Researcher: One residue catches my eye on this target: its only tryptophan, almost at the end of the chain, beside a helix that also offers leucine and lysine. The protein is an Impact N-terminal domain-containing protein from Bacillota, and a small binder is modelled against it. What makes such a binder better here?
Target: MNYKTIKNDGIFEEEIKKSRFICQLKRVDTEEEGRQFIAQIKKEHYKATHSCSAMIIGEHAEIKRSSDDGEPSGTAGVPMLTVLEKQGLTNVVAVVTRYFGGIKLGAGGLIRAYSGSVANALKENWSS
Starting binder, 63 residues: MKIYFKYLSDNILAFFYEDDNGNEKAMLLIFKDGKLFDAVYKKEGDKWVLQPEEYYGYYYLFQ

Predicted structure:
């Protein structure tokens, strides 16, 4: 069946106002695989302040999930999910791990950081 | 404080929130021409006023 997903798993890291944002992308075929990836990242980065996530699963993108993981509600998961949606992707999970650097970004800054992190990760890993 | 969001169109997602100073804000994520833009508006009276120095920029998207 015809659906669009990422070509390669990928990673992209950036610093915004001293916070580290690490976006990891993985191709998955089921929601359970996505949850397993999220759990793996949270275990690997157990000292991180947040490991926010978004996933879209299914040939027709019928399963959509997101999590703010302690960020203010609506500032991380939904921004990440909308980037995946607008790129027309499914069977993909994105996890953005944040190590807080001591400077607050505000709600708009967080929305920008999380959506931008996913967009940049897709860009960097699409062309390879 | 919770942030609510809604699509203003297929390509524009708006987030509505109150900032730390009590100002009503709207941040738009705009998907256009293979790019992701953001724009922040502050509610002043009955109008939304663009705040160009808050969140200026865009990201390239790939297909």
């Amino acid at each position: 069946m015809n659906y669009k997903t990422i070509k390669n798993d990928g990673i992209f890291e950036e610093e915004i106002k001293k916070s580290r944002f690490i976006c990891q992308l993985k191709r998955v075929d089921t929601e359970e695989e996505g949850r397993q990836f999220i759990a793996q990242i949270k275990k690997e980065h157990y000292k991180a302040t947040h490991s926010c996530s978004a996933m879209i699963i299914g040939e027709h993108a019928e399963i959509k999930r997101s999590s703010d993981d302690g960020e203010p509600s609506g500032t991380a998961g939904v921004p990440m999910l909308t980037v995946l949606e607008k790129q027309g992707l499914t069977n993909v999970v994105a996890v953005v791990t944040r190590y807080f650097g001591g400077i607050k970004l505000g709600a708009g800054g967080l929305i920008r950081a999380y959506s931008g992190s996913v967009a940049n990760a897709l860009k960097e890993n699409w062309s390879s | 404080m919770k942030i609510y969001f809604k699509y203003l169109s297929d390509n524009i997602l708006a987030f509505f929130y109150e900032d730390d100073n009590g100002n009503e804000k709207a941040m738009l994520l705009i998907f256009k021409d293979g790019k992701l833009f953001d724009a922040v508006y502050k509610k002043e009276g009955d109008k939304w006023v663009l705040q160009p120095e808050e969140y200026y920029g865009y990201y390239y998207l790939f297909q």

Modeller: Take the substitutions one at a time, each judged against the incumbent, the best design so far. Structures and outcomes alike are computed, not measured, so an experiment could tell a different story about binding. In the starting model, the binder's Phe62 packs on the target's Trp126 and Lys123. Its Phe5, Phe15 and Leu29 cover a greasy patch around the target's Val78, Pro79 and Ile111, and its Asp38 pairs with the target's Arg112.

Researcher: Start on a strand, with lysine 32 to glutamate. What does the lysine do?

Modeller: Lys32 has no steady contact with the target. The design with glutamate comes out behind in the prediction, so the start remains the incumbent. Glu32 touches nothing either, and the binder's Tyr7 loses its hydrogen bond to the target's Thr82. The contacts don't show why a residue off the interface matters.

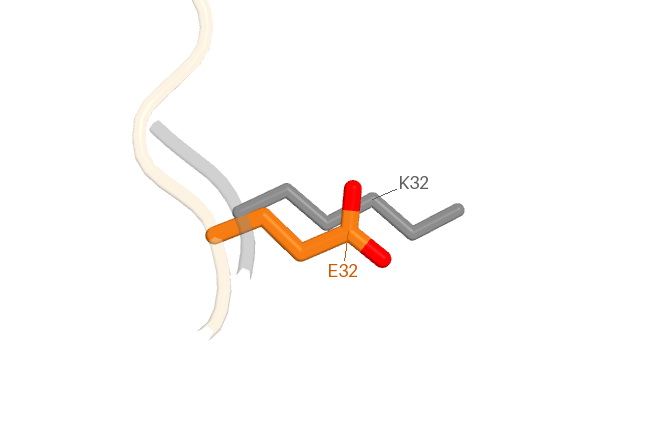
Lysine 32 to glutamate, old side chain gray and new one orange, with no target residue (blue) close enough to be drawn. In every panel, a dashed line is a polar contact in that particular model; a bond that most other predictions lack is treated as absent in the text.

Researcher: Next, isoleucine 3 to glutamine, in the binder's first loop.

Modeller: Ile3 packs on the target's Thr75. With glutamine there, the design falls far behind in the prediction, and the incumbent stays. Gln3's side chain hydrogen-bonds to the backbone of the target's Ser73, but Phe15 slides onto Thr75 and leaves Val78 and Pro79. Tyr7 also loses Thr82. Probably one polar bond doesn't repay the lost nonpolar packing.

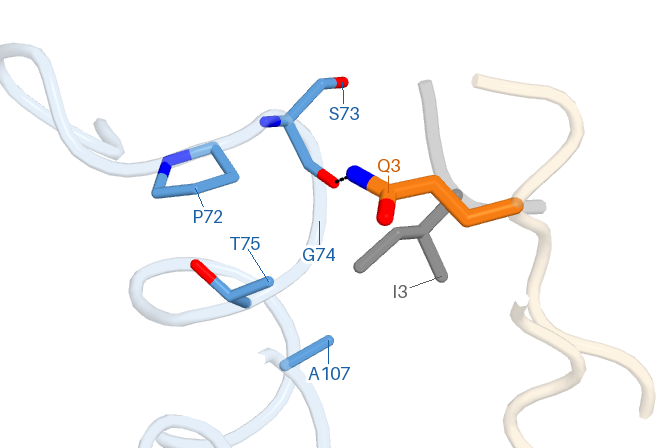
Isoleucine 3 to glutamine, near the target's Pro72, Ser73, Gly74, Thr75 and Ala107.

Researcher: Now a pair: phenylalanine 31 to glutamate and phenylalanine 62 to leucine.

Modeller: Phe31 packs on the target's Thr82, Val83 and Lys86. Phe62 packs on Lys123 and Trp126, while its backbone hydrogen-bonds to Gln87. The prediction puts this design far behind, so neither substitution is kept. Glu31 forms a salt bridge with Lys86 but gives up Thr82 and Val83. Leu62 keeps its old contacts and adds packing on Gln87 and Leu122. Elsewhere Tyr7 loses Thr82 and Lys86, and Leu29 loses Pro79. Losing the aromatic ring at 31 is the likelier cost, though the pair can't be separated.

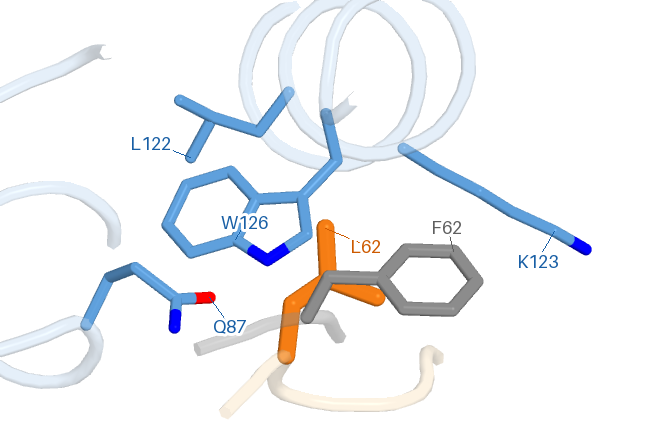
Phenylalanine 62 to leucine, near the target's Gln87, Leu122, Lys123 and Trp126.

Researcher: What about tyrosine 56 to glycine together with phenylalanine 62 to valine?

Modeller: Tyr56 only grazes the target's Arg112; Phe62 is as before, on Lys123 and Trp126. This design comes out ahead in the prediction and becomes the incumbent, carrying Gly56 and Val62. Gly56 still only grazes Arg112. Val62 keeps the backbone bond to Gln87 and packs on Gln87, Leu122, Lys123 and Trp126. A compact nonpolar side chain seems to suit that surface, but the gain belongs to the pair.

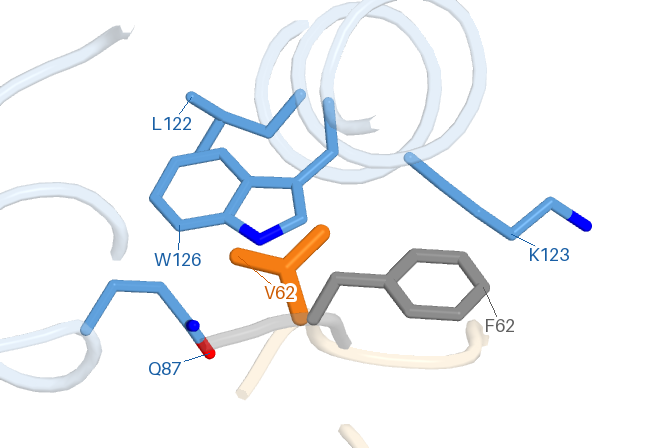
Phenylalanine 62 to valine, near the target's Gln87, Leu122, Lys123 and Trp126.

Researcher: On that incumbent, try tyrosine 55 to phenylalanine with tyrosine 59 to serine.

Modeller: Tyr55 has slight contact with the target's Arg112, and Tyr59 packs on Gly116, Ala119 and Asn120. In the prediction the design draws about level, and the incumbent stays. Phe55 touches Arg112 as lightly as before. Ser59 trades its packing for a hydrogen bond to Asn120, while Asp38 no longer packs on Arg112. The new bond may offset much of the lost contact.

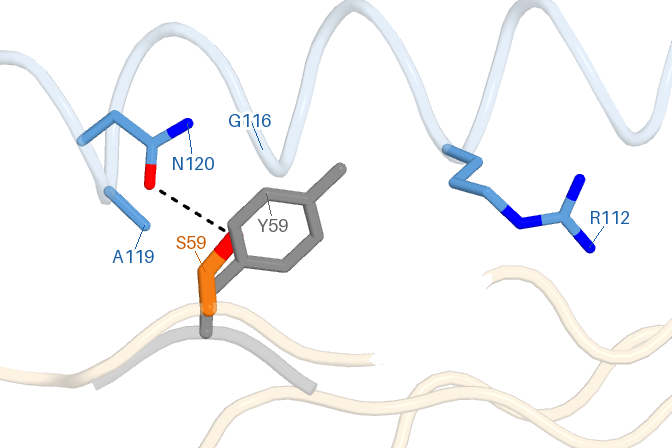
Tyrosine 59 to serine, near the target's Arg112, Gly116, Ala119 and Asn120.

Researcher: And tyrosine 59 to glutamate, alone?

Modeller: The same packing on Gly116, Ala119 and Asn120 is at stake. Here the design comes out far behind in the prediction, leaving the incumbent in place. Glu59 finds no steady partner. Nearby, Leu61 leaves Gln87, and Val62 loses both its backbone bond to Gln87 and its packing on Leu122, though Tyr55 now packs on Arg112. A charged side chain without a partner probably can't replace the ring, whereas serine at least finds a hydrogen bond.

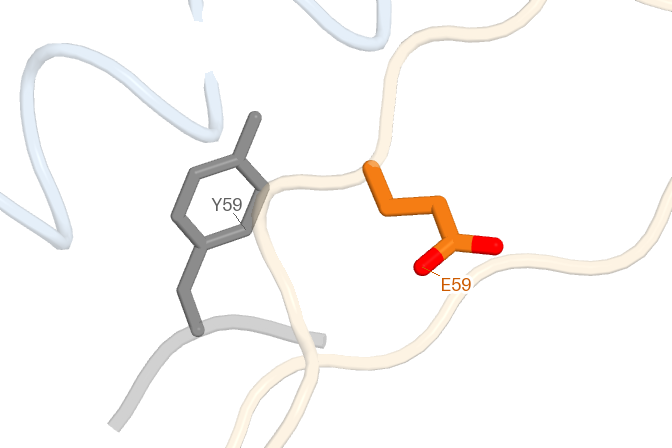
Tyrosine 59 to glutamate, with the old binder laid onto the new pose and no target residue close enough to be drawn.

Researcher: Back to the greasy patch: phenylalanine 15 to histidine.

Modeller: Phe15 packs on the target's Val78, Pro79 and Ile111. The histidine design comes out behind in the prediction, and the incumbent holds. His15 keeps only Ile111. Ile3 gains Gly74, but Tyr7 loses its bond to Thr82. Histidine is more polar than phenylalanine, which likely makes it a poorer match for this nonpolar patch.

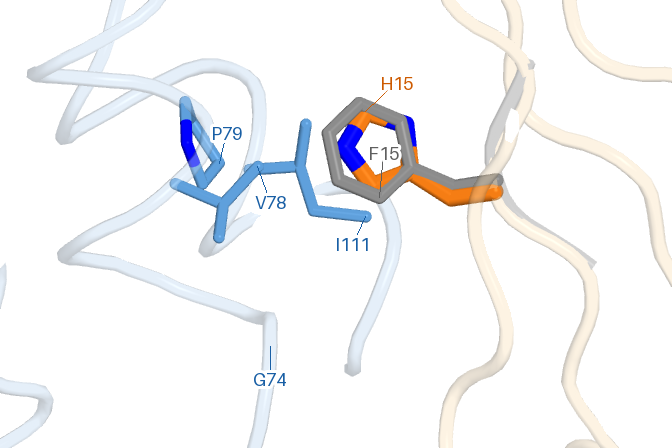
Phenylalanine 15 to histidine, near the target's Gly74, Val78, Pro79 and Ile111.

Researcher: Then leucine 36 to phenylalanine, paired with valine 62 to glutamate.

Modeller: Leu36 packs on the target's Ser115; Val62 holds Gln87, Leu122, Lys123 and Trp126. Far behind is where the prediction places this one, so the incumbent is unchanged. Phe36 actually gains, packing on Val83, Ser115 and Ala119. Glu62 merely grazes Gln87, without the backbone bond. Leu61 also leaves Gln87, and Tyr7 loses Thr82 and Lys86, while Tyr17 gains Gly108. The charge at 62 looks the likelier culprit, since it gives up nonpolar packing, but the two aren't tested apart.

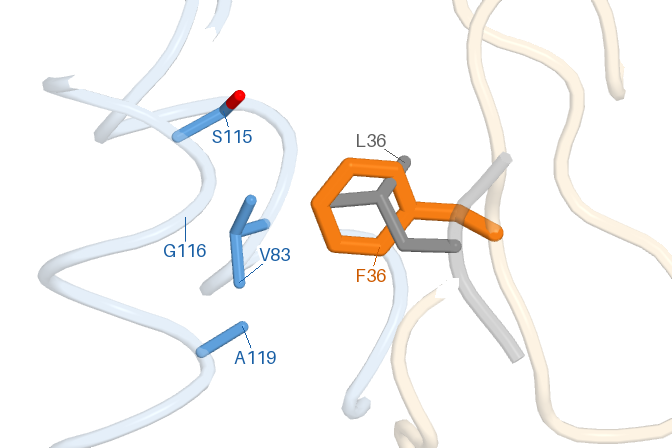
Leucine 36 to phenylalanine, near the target's Val83, Ser115, Gly116 and Ala119.

Researcher: Consider aspartate 38 to glutamine with leucine 61 to phenylalanine.

Modeller: Asp38 packs on the target's Arg112 and forms a salt bridge with it, and Leu61 packs on Gln87. This design too lands far behind in the prediction; the incumbent stays. Gln38 replaces the salt bridge with hydrogen bonds to Arg112 and Ser115 and still packs on Arg112. Phe61 makes a backbone bond to Gln87 and packs on Lys123, but Val62 loses its own bond to Gln87 and its contact with Leu122. Tyr59 drops Asn120, and Tyr17 gains Gly108. Perhaps the bulkier Phe61 displaces Val62, though position 38 may contribute.

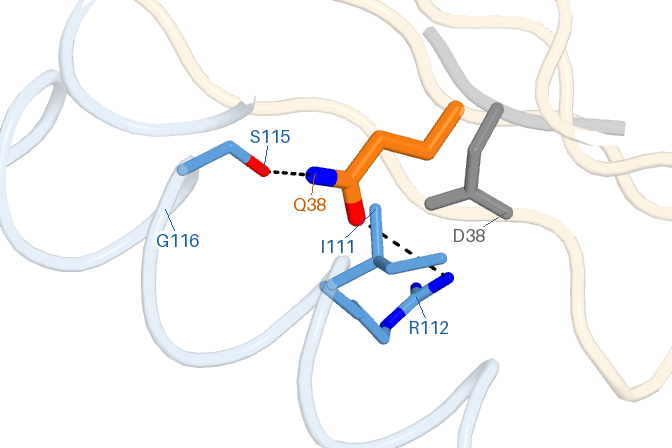
Aspartate 38 to glutamine, near the target's Ile111, Arg112, Ser115 and Gly116.

Researcher: A charge reversal next: aspartate 20 to lysine.

Modeller: In the incumbent, Asp20 has only a faint contact with the target's Lys104. The swap comes out level in the prediction, give or take, and isn't carried forward. Lys20 has no steady contact, as expected for two positive charges. There is probably little to lose where the original contact is so weak.

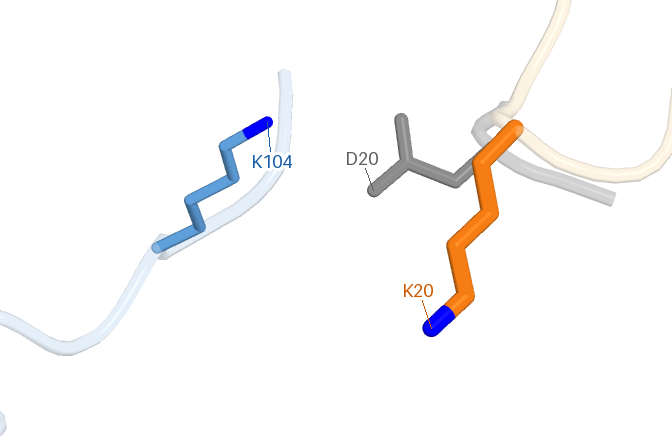
Aspartate 20 to lysine, near the target's Lys104.

Researcher: Return to position 31, with phenylalanine 31 to aspartate and tyrosine 60 to phenylalanine.

Modeller: Phe31 covers the target's Thr82, Val83 and Lys86, and Tyr60 packs on Lys123. The prediction has the design far behind, and the incumbent remains. Asp31 just grazes Lys86, and Phe60 leaves Lys123 for a slight touch on Ala119. Tyr7 loses Thr82 and Lys86, and Leu29 loses Ile111, against a gain of Gly74 by Ile3. A short, charged side chain likely can't fill in for the ring at 31, though Phe60 may share the blame.

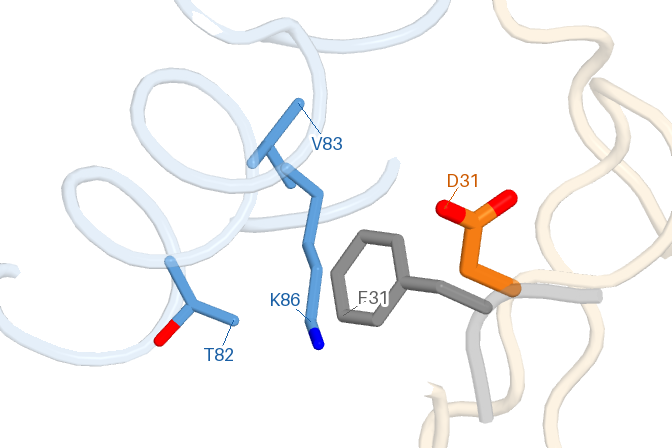
Phenylalanine 31 to aspartate, near the target's Thr82, Val83 and Lys86.

Researcher: What of aspartate 38 to tyrosine with valine 40 to glutamate?

Modeller: Asp38 has its packing and salt bridge with Arg112, which Val40 only grazes. Predicted standing: about even with the incumbent, which is kept. Tyr38 packs on Arg112 and its side chain hydrogen-bonds to Ser115 and to the backbone of Gly116. Glu40 grazes Gly108. Tyr17 gains Gly108 and Ile111, and the binder's Glu54 gains a salt bridge with the target's Lys17 but loses its backbone bond to Arg112. Met27 also drops Arg112, and Leu36 drops Ser115. The new bonds may compensate for the lost charge pair.

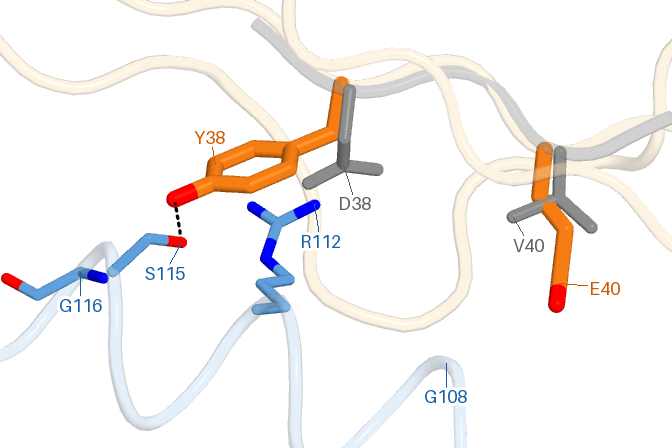
Aspartate 38 to tyrosine and valine 40 to glutamate, near the target's Gly108, Arg112, Ser115 and Gly116.

Researcher: Position 20 again, now aspartate 20 to glutamine.

Modeller: The faint contact with Lys104 is again all there is to give up. The design finishes roughly level in the prediction, so the incumbent stays. Gln20 has no steady contact, while Tyr17 gains Gly108. As with lysine, this edge position seems to carry little weight.

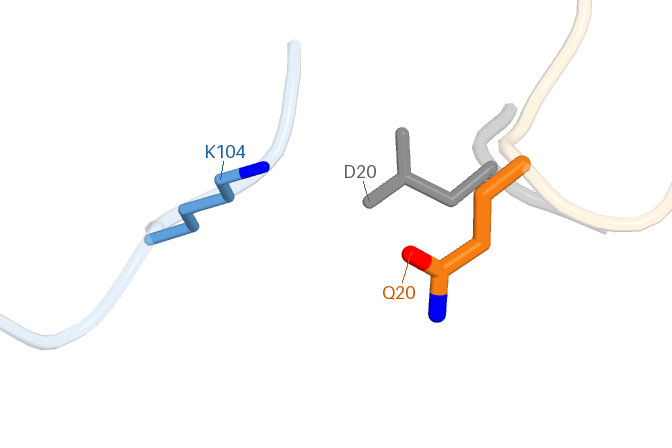
Aspartate 20 to glutamine, near the target's Lys104.

Researcher: And isoleucine 3 to methionine?

Modeller: Ile3 still packs on Thr75 alone. With methionine the design comes out ahead in the prediction, and the new incumbent carries Met3 along with Gly56 and Val62. Met3 packs on Gly74, Thr75 and Ile111. Its longer nonpolar side chain probably accounts for the wider contact, and as a lone substitution it can take the credit.

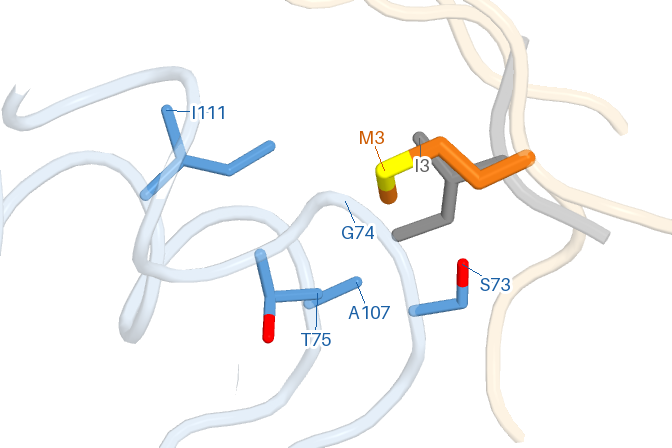
Isoleucine 3 to methionine, near the target's Ser73, Gly74, Thr75, Ala107 and Ile111.

Researcher: Now leucine 13 to aspartate with tyrosine 59 to tryptophan.

Modeller: Leu13 packs on the target's Thr82, and Tyr59 on Gly116, Ala119 and Asn120. The design comes out behind in the prediction, and neither is kept. Yet Asp13 keeps Thr82 and adds a salt bridge with Lys86, and Trp59 packs on Arg112, Gly116 and Ala119. Ser9 gains a backbone bond to Lys86, and Tyr17 gains Gly108 and Ile111. Against that, Tyr7 loses its bond to Glu85 and Met27 loses Arg112. The contacts don't account for the result.

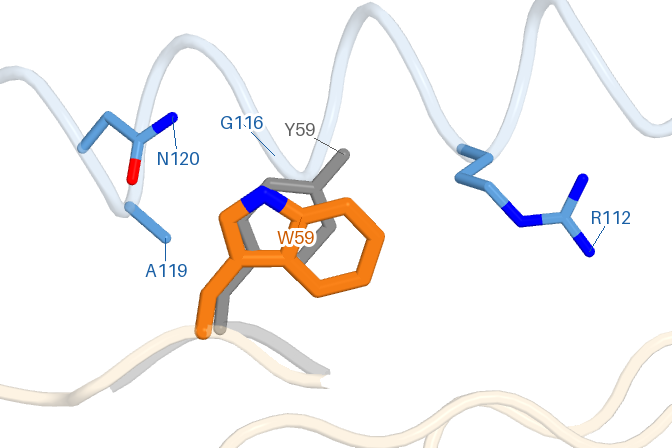
Tyrosine 59 to tryptophan, near the target's Arg112, Gly116, Ala119 and Asn120.

Researcher: Test the new residue at 3: methionine 3 to serine.

Modeller: Met3 packs on Gly74, Thr75 and Ile111. Serine sends the design far behind in the prediction, so Met3 stays. Ser3's side chain hydrogen-bonds to the backbone of Ser73, and Phe15 shifts onto Gly74 and Thr75, away from Val78 and Pro79. That echoes glutamine: a small polar gain, apparently outweighed by lost nonpolar packing.

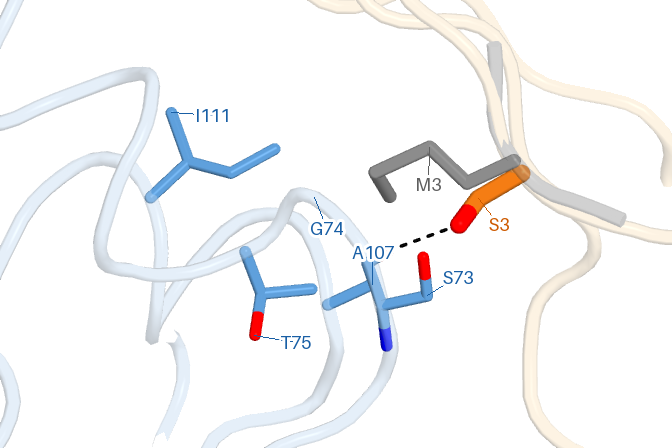
Methionine 3 to serine, near the target's Ser73, Gly74, Thr75, Ala107 and Ile111.

Researcher: Then phenylalanine 5 to tyrosine with phenylalanine 15 to alanine.

Modeller: Phe5 packs on Val78, and Phe15 on Val78, Pro79 and Ile111. This pair comes out ahead in the prediction and joins the incumbent. Tyr5's side chain hydrogen-bonds to the backbone of Gly74, and it packs on Gly74, Val78 and Pro79. Ala15 only grazes Ile111. Tyr7 loses its bond to Glu85, and Tyr59 loses Ala119. Tyrosine probably suits the spot by pairing a nonpolar ring with a polar hydroxyl, but how the credit divides is unknown.

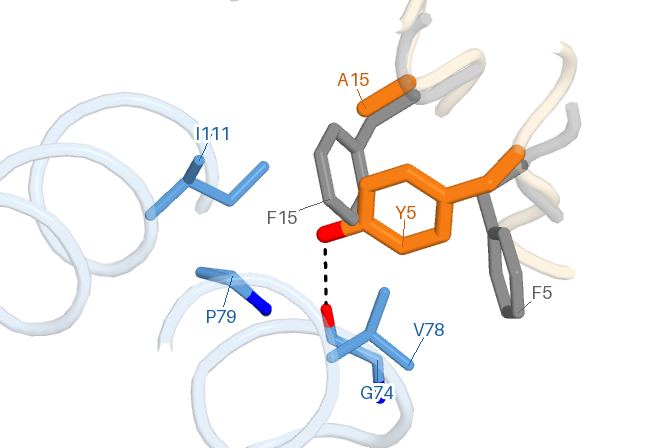
Phenylalanine 5 to tyrosine and phenylalanine 15 to alanine, near the target's Gly74, Val78, Pro79 and Ile111.

Researcher: Keep position 31 aromatic but larger: phenylalanine 31 to tryptophan.

Modeller: Phe31 packs on Thr82, Val83 and Lys86. The tryptophan design comes out behind in the prediction, and the incumbent stands. Trp31 keeps Thr82 and Lys86 but loses Val83, and Leu36 loses Ser115. The larger ring seems to fit less well here.

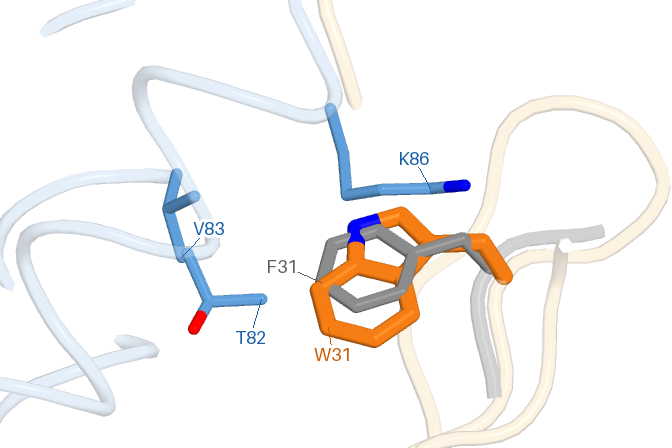
Phenylalanine 31 to tryptophan, near the target's Thr82, Val83 and Lys86.

Researcher: Which design is best overall, then?

Modeller: The one carrying Met3, Tyr5, Ala15, Gly56 and Val62, which comes out far ahead of the start in the prediction.
Final binder: MKMYYKYLSDNILAAFYEDDNGNEKAMLLIFKDGKLFDAVYKKEGDKWVLQPEEYGGYYYLVQ

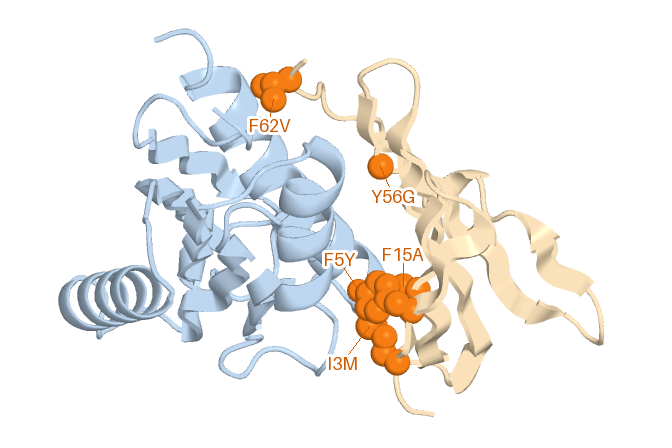
The whole final complex, target pale blue and binder pale orange, with the side chains that differ from the start as orange spheres.

Researcher: So what does this target want from a binder?

Modeller: The predictions favor nonpolar cover at both ends of the interface. At position 3, a long nonpolar side chain such as methionine suits Gly74, Thr75 and Ile111; glutamine and serine both fall far behind. Beside it, tyrosine at 5 with alanine at 15 serves Val78 and Pro79 well, as a pair. Position 31 favors phenylalanine over Thr82, Val83 and Lys86: tryptophan alone does worse, and the acidic versions do much worse, though always with a partner substitution.

At the far end, valine at 62 suits Leu122, Lys123 and Trp126, with its backbone bonded to Gln87. Glutamate there is best avoided, with the doubt that it is tried only in a pair. Position 59 favors tyrosine; serine, tested with another change, holds level, but unpartnered glutamate is costly. At 38, aspartate pairs with Arg112, and tyrosine may be a workable alternative. Position 20 tolerates change. The broad lesson is to avoid trading nonpolar packing for a lone polar or charged contact, and to remember that some results, such as lysine 32 to glutamate, have no explanation in the contacts.